The target is a cupin domain-containing protein from Streptosporangiaceae, and the sequence shown may be a single domain of it.

Target sequence: MVVREAETEILTVAQVTGRLYADSSQVGGALSAQRITLGQGASGASPHHHTRASELFYVLQGAAEILTGDRVLTAEQGDLVVVPPRAVHAFAAAPGTEADLLVVVTPGIERFEYFRQLQRVAKGEAALESILDTQDLYDNHFDENQVWQQHLLRRARPFPVSVSSRGAGEGPGRMSRA

The site is mostly helices and loops. It includes a largely hydrophobic stretch from target L118 to L132, a loop carrying F142 and E144, the Q149 to F159 segment, and loops around A14 and S43. The binder is a 69-residue minibinder with four helices.

Starting binder: SELARLQKALKKALREKDEEKAKKAARDMYDYLKREGYSPSMIRIIIAIAFVLLGNDYDFSASIFREFQ

The two are predicted to dock like this:
Amino acid sequence: MVVREAETEILTVAQVTGRLYADSSQVGGALSAQRITLGQGASGASPHHHTRASELFYVLQGAAEILTGDRVLTAEQGDLVVVPPRAVHAFAAAPGTEADLLVVVTPGIERFEYFRQLQRVAKGEAALESILDTQDLYDNHFDENQVWQQHLLRRARPFPVSVSSRGAGEGPGRMSRA
Amino acid sequence: SELARLQKALKKALREKDEEKAKKAARDMYDYLKREGYSPSMIRIIIAIAFVLLGNDYDFSASIFREFQ
Repeated sequence: MVVREAETEILTVAQVTGRLYADSSQVGGALSAQRITLGQGASGASPHHHTRASELFYVLQGAAEILTGDRVLTAEQGDLVVVPPRAVHAFAAAPGTEADLLVVVTPGIERFEYFRQLQRVAKGEAALESILDTQDLYDNHFDENQVWQQHLLRRARPFPVSVSSRGAGEGPGRMSRA
Repeated sequence: SELARLQKALKKALREKDEEKAKKAARDMYDYLKREGYSPSMIRIIIAIAFVLLGNDYDFSASIFREFQ
């Protein structure tokens, strides 16, 4: 099976672009695959977990901050991050950059419709309850996570200008916070 | 629904980067969800999801979310 980028369904949720590559049924349940492009300052998924699937992130361009279990790490172009089942995870573009990610869950979750529904909610065409009511259906269970919450609060504060920065209030996404 | 109306108000405030309107809209959503019987933890989850889907500028949204600690 080959999926050409030009043939992918494209979904937009605010500053996030999703390209839908493979849904679970198309590959016999083996995996599902999306490309997620985060604009600068954008979050991806809020904290959540899957009960059966691992999720991997491969950084195609830029850098992402990824909550994995109990810490936040920075993944840069060429890095692979794997989150096991039941581990809480979240992600966002790293400070000062965009992030372009290949995202794969394995075994697969039949979830193209979940992403379509996220877009409907973002457009005002559906209510938030439609996402909350389908957590079991898509094996996407939202969590409150203080590590991620505190990380975002600290990141929202003004940063000291480092000696390596030029013309910006913070350096490009070289620094990781945990 | 009332939640859908509150979503529209929050979306507008987040898109305009209007801190006072965003705080009010998020507070109104919190109060509505509390009246509907959601736990404080679930309400914070719902609001965090709303910030990502409706505005998605996490530096701005995180500063507002601080109101619900």

Every structure here is a computed model, and every binding outcome is a prediction drawn from it, not a measurement. Each round edits the incumbent, meaning the best binder so far.

## Round 1

What happens with S1E, S41D, D57A and Y58S together?

Prediction: The modelled interface deteriorates sharply, so the starting design stays. In helix 4, binder Y58 lies against target G41, A92, L152 and R155, whereas serine offers only a hydrogen bond to target S43. In helix 3, S41D replaces a hydrogen bond to target E144 with a nearby like charge. Either could contribute, and the binder shifts position.

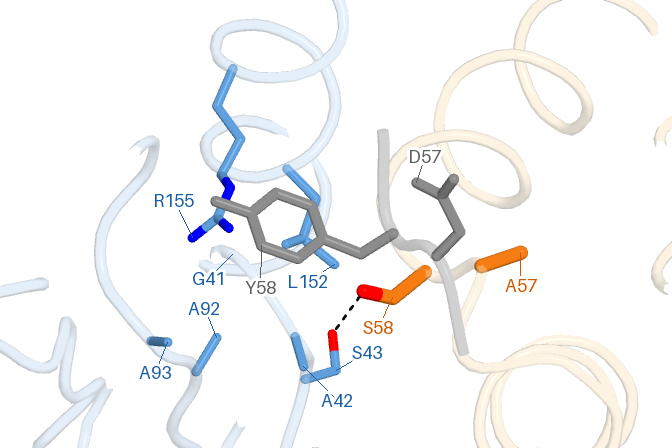
Y58S and D57A near target G41, S43, L152 and R155, with old side chains gray, new ones orange and target residues blue. Only one of the repeated predictions is pictured each time, with dashes for its possible hydrogen bonds; the text goes by what most predictions agree on, which may be fewer bonds.

## Round 2

How do I49H, D57N, Y58R and S63N fare?

Prediction: They are expected to hurt and are dropped. The binder shifts, with H49 reaching target S46 and N63 meeting target P158 and F159. However, binder R58 loses much of the tyrosine's packing and sits near positively charged target R155, which may outweigh those gains.

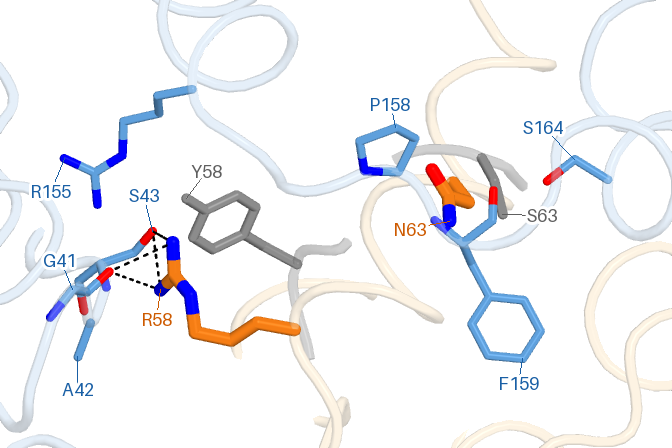
Y58R and S63N near target G41, R155, P158 and F159, with the old binder laid onto the new pose.

## Round 3

What does I46R do alone?

Prediction: It is predicted to weaken binding greatly and is discarded. Both side chains touch target L132 from helix 3, but the binder moves. A charged group is probably costly beside this hydrophobic surface.

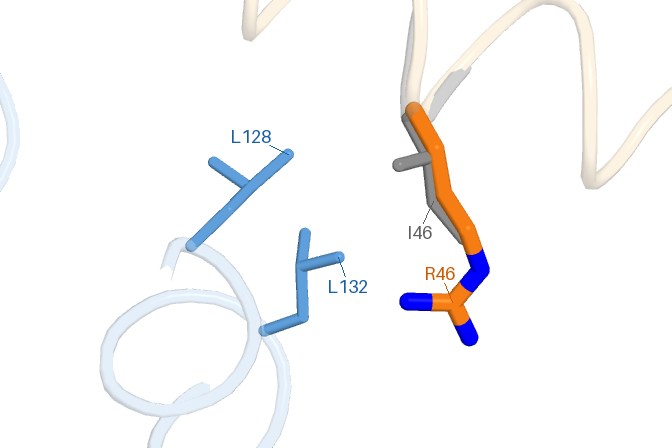
I46R beside target L128 and L132.

## Round 4

What is the effect of S61N?

Prediction: The modelled interface improves, and S61N joins the incumbent. Neither residue at this helix 4 position touches the target consistently. Elsewhere, binder Y58 gains a hydrogen bond to the backbone of target A94, while binder F65 leaves target Q149. The contacts do not clearly explain the gain.

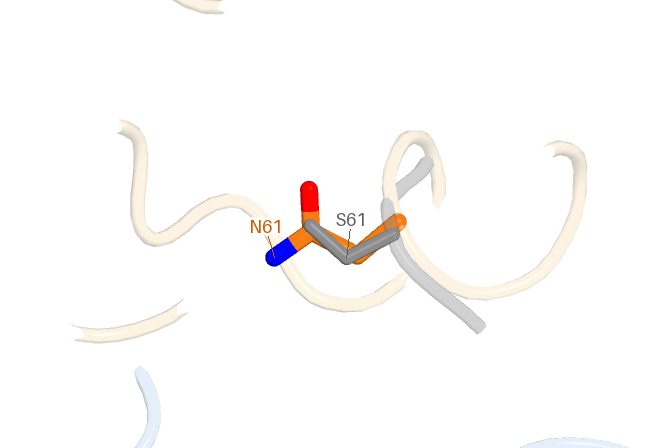
S61N, with no target residue close enough to draw.

## Round 5

How do L3R, K11R, D57N and Y58R compare with the incumbent?

Prediction: They are predicted to be tolerated, with no real gain, and are not kept. In helix 1, binder R3 adds a salt bridge to target E129, and binder R11 preserves the hydrogen bond to target A122. Binder R58 now pairs with target E65, possibly offsetting lost tyrosine contacts.

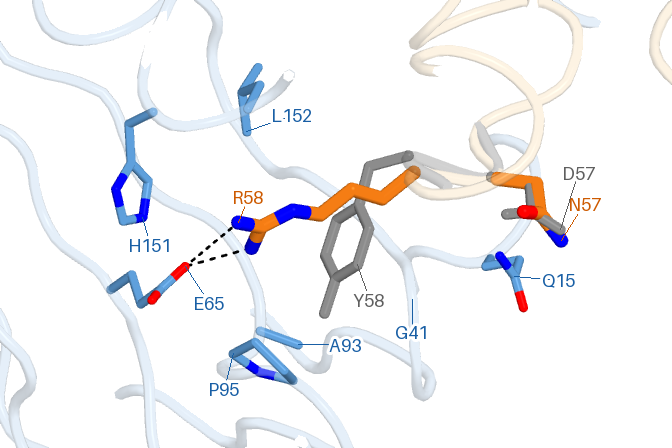
Y58R and D57N near target Q15, G41, E65 and L152.

## Round 6

What follows from L3M, A4I and K17G?

Prediction: Expected binding is about unchanged, so the incumbent stands. Binder M3 extends its contact beyond target E129 to A127 and L128, and binder I4 meets target A126 and A127. Loop position 17 stays off the interface. Binder Y58 loses several contacts, perhaps cancelling the extra packing.

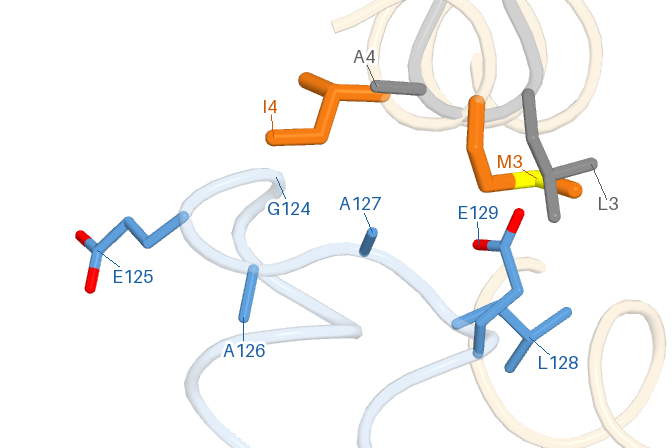
L3M and A4I beside target A126, A127, L128 and E129.

## Round 7

How does the design respond to D57L?

Prediction: This edit is predicted to impair binding and is dropped. The loop aspartate only grazes target G41, and leucine finds no lasting partner. The binder shifts and its Y58 loses contacts with target G41, A92 and A93, suggesting that position 57 helps place its neighbor.

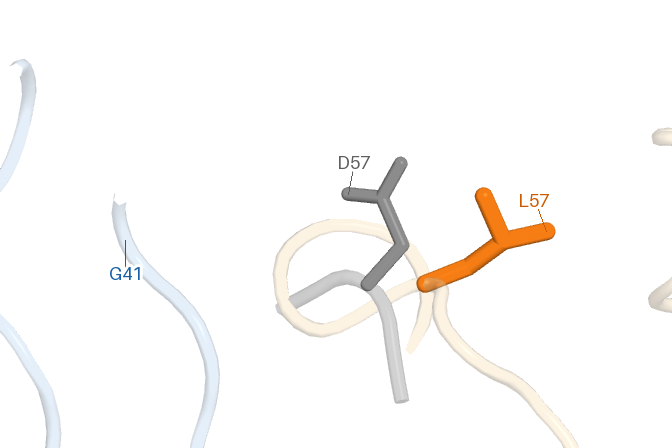
D57L near target G41.

## Round 8

What do R15Q, I49V, L54F and Q69Y do together?

Prediction: The set is predicted to be very damaging and is rejected. In helix 3, binder V49 still touches target F142, and the bulkier F54 reaches target V121 as well as A122. Binder Y69 moves from target L153 to Q149, while binder V52 loses target S43. Reshaping helix 3 may spoil its fit, but no edit is isolated.

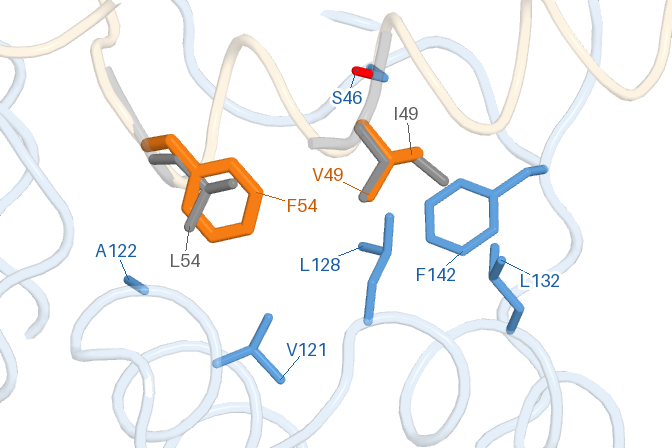
I49V and L54F near target V121, A122 and F142.

## Round 9

Where do Q7F, G55I and D59L lead?

Prediction: Modelled binding weakens greatly, and none is kept. Binder F7 still rests against target L128 but cannot reproduce glutamine's hydrogen bond to its backbone. Binder L59 gains packing with target A156, while Y58 loses contacts with target G41, A42 and A92. The added hydrophobic surface apparently fails to repay these losses.

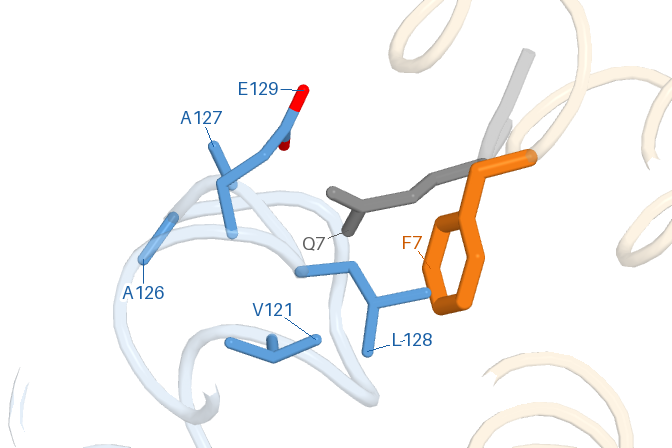
Q7F among target V121, A127 and L128.

## Round 10

What does N56P change?

Prediction: It is predicted to be roughly neutral and is not adopted. The loop asparagine's hydrogen bonds to target A14 and S43 give way to a backbone bond with target Q15. The binder shifts, gaining some contacts and losing others, so the asparagine appears replaceable.

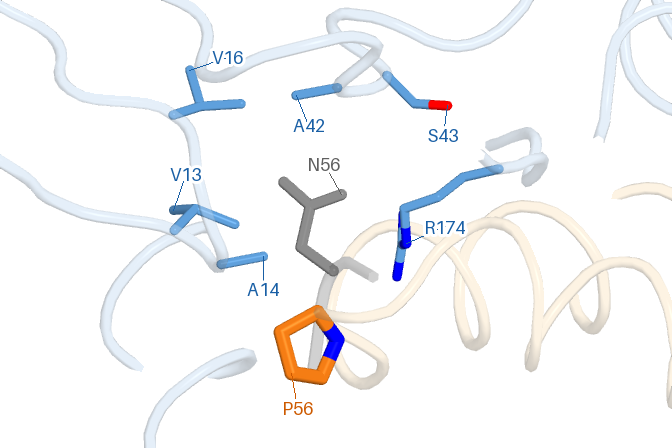
N56P near target A14, A42 and S43.

## Round 11

How do E16A, I46L, N56K and S63R fare?

Prediction: They are predicted to strengthen binding, and all four enter the incumbent. Binder L46 keeps target L128 and L132 and adds E129, while binder M42 now meets target L132. Binder K56 touches target A14 and bonds through its backbone to target Q15. Positions 16 and 63 make little or no contact. Leucine may suit the hydrophobic patch better, though the credit belongs to the set.

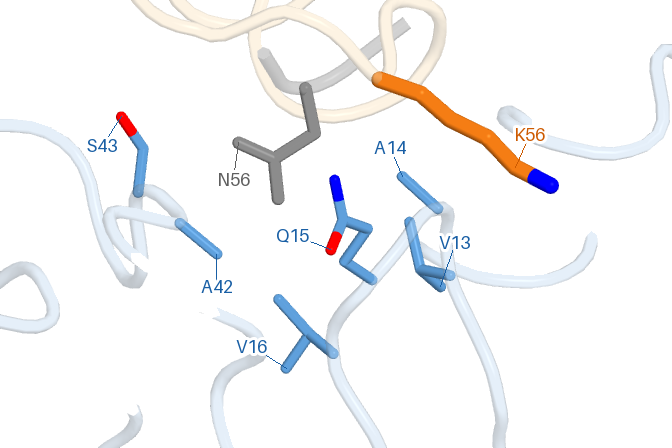
N56K near target A14, Q15 and S43.

## Round 12

What results from K11I, I49K and Y58S?

Prediction: The modelled interface deteriorates severely, leaving the incumbent in place. Binder I11 loses the hydrogen bond to target A122, and S58 gives up packing against target Q15, A42 and S43. Binder K49 brings a charge beside hydrophobic target I131 and F142. Each is a plausible cost.

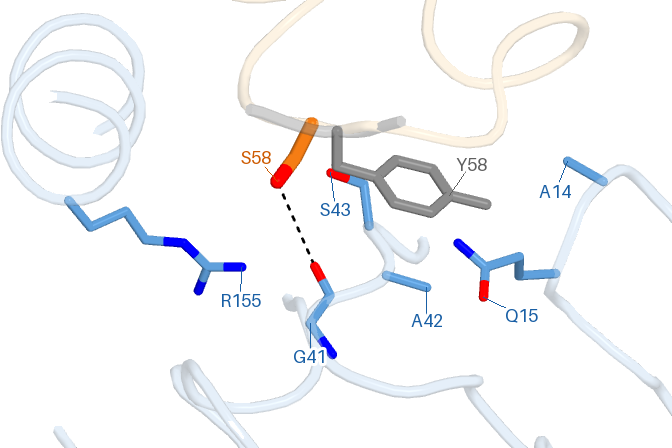
Y58S near target Q15, G41, A42 and S43.

## Round 13

What is the effect of L3M, I45V and K66R's counterpart, R66K?

Prediction: The three edits are expected to help and are carried forward. Binder M3 spans target A127 to E129, and Q7 gains a hydrogen bond to the backbone of target V121. Binder V45 keeps target F142 and E144 but releases D143, while K66 stays on target L153. The same helix 1 gains appear in the neutral round 6, so they may not be the whole explanation.

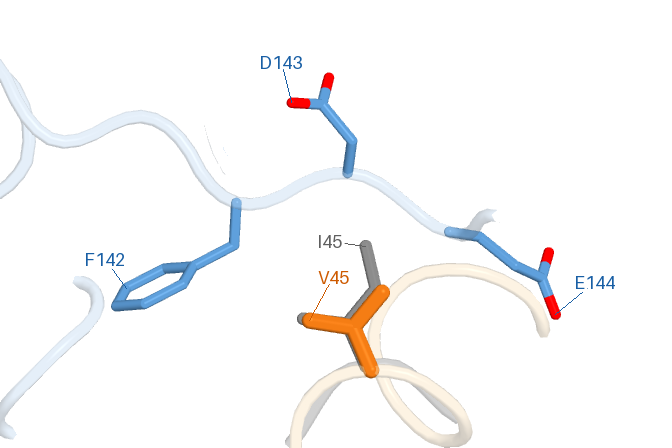
I45V beside target F142, D143 and E144.

## Round 14

What does V45D do alone?

Prediction: It is predicted to impair binding severely and is rejected. Aspartate still touches target F142 and even adds a hydrogen bond to the backbone of target E144. Placing a negative charge between an aromatic ring and an acidic residue probably costs far more than that bond returns.

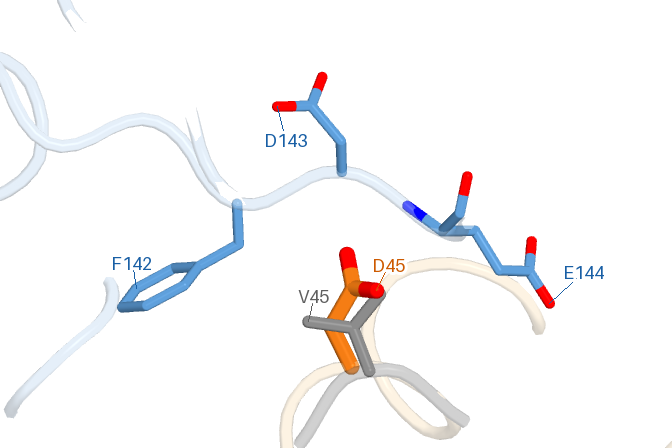
V45D beside target F142, D143 and E144.

## Round 15

How do L33R, M42V, D59A and R63K compare?

Prediction: They are expected to hurt badly and are dropped. Binder R33, in helix 2, forms a salt bridge with target E129, but V42 scarcely reaches target L132. Binder A59 loses the hydrogen bond to target R157, and K63 loses target F159. These scattered losses seem to outweigh the new charge pair.

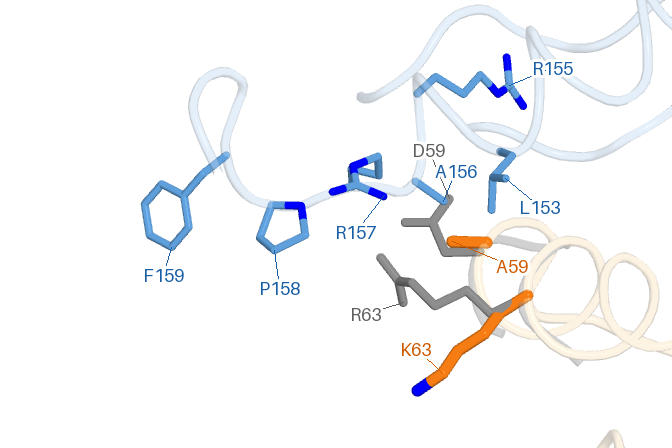
D59A and R63K near target A156, R157 and F159.

## Round 16

What happens with L46M, R63P and K66R?

Prediction: Binding is predicted to weaken, so the incumbent stays. Binder M46 loses target I131, P63 loses target F159, and R66 approaches the like charge of target R157. Proline may also disturb helix 4, although the edits' separate effects are unknown.

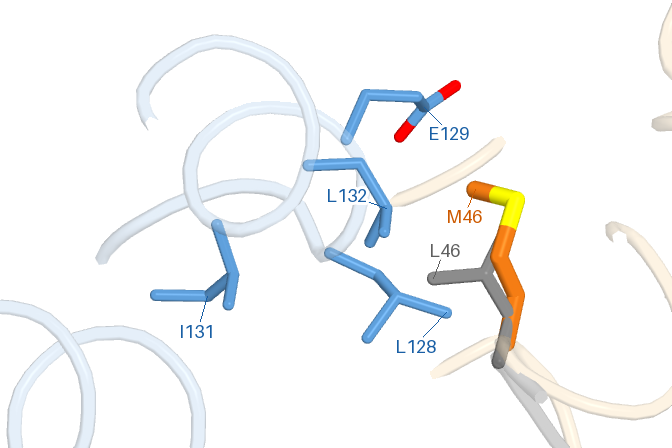
L46M among target L128, E129, I131 and L132.

## What the predictions favor

The best design comes from round 13 and is predicted to bind far better than the start. It carries L3M, E16A, I45V, I46L, N56K, S61N, S63R and R66K.

Final binder: SEMARLQKALKKALRAKDEEKAKKAARDMYDYLKREGYSPSMIRVLIAIAFVLLGKDYDFNARIFKEFQ

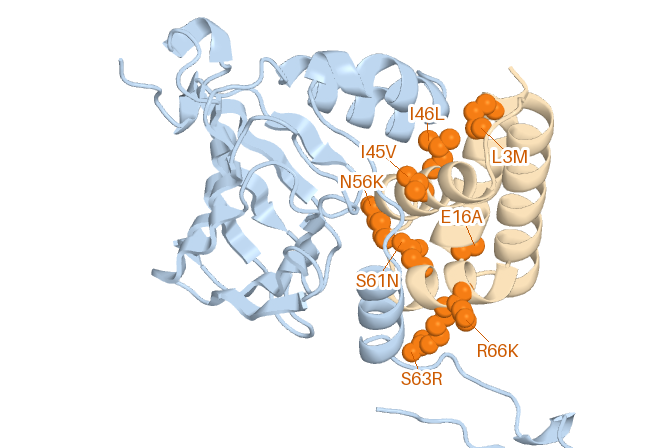
The final complex, with the target pale blue, the binder pale orange and side chains that differ from the start as orange spheres.

The predictions favor a hydrophobic face on binder helix 3: valine or isoleucine at 45 against target F142, leucine at 46 against target L128, I131 and L132, and isoleucine at 49 against target I131 and F142. Binder L53 extends this face to target V13, L118 and V121, while polar S41 and positive R44 engage target E144.

Around that core, the favored design has binder M3 lying along target A127 to E129, with hydrogen-bond donors at binder 7 and 11 facing the target backbone. In helix 4, aromatic Y58 covers target Q15, A42 and S43, while binder D59 and R63 reach target A156, R157 and F159. Most of these preferences rest on grouped edits or contacts alone and are tentative.

The clearest things to avoid, each tested alone, are aspartate at binder 45, arginine at 46 and leucine at 57. Serine at 58 and every replacement tried at 49 occur only in sets predicted to hurt, whereas arginine at 58 is tolerated in one setting. An added hydrogen bond or salt bridge does not by itself ensure better predicted binding.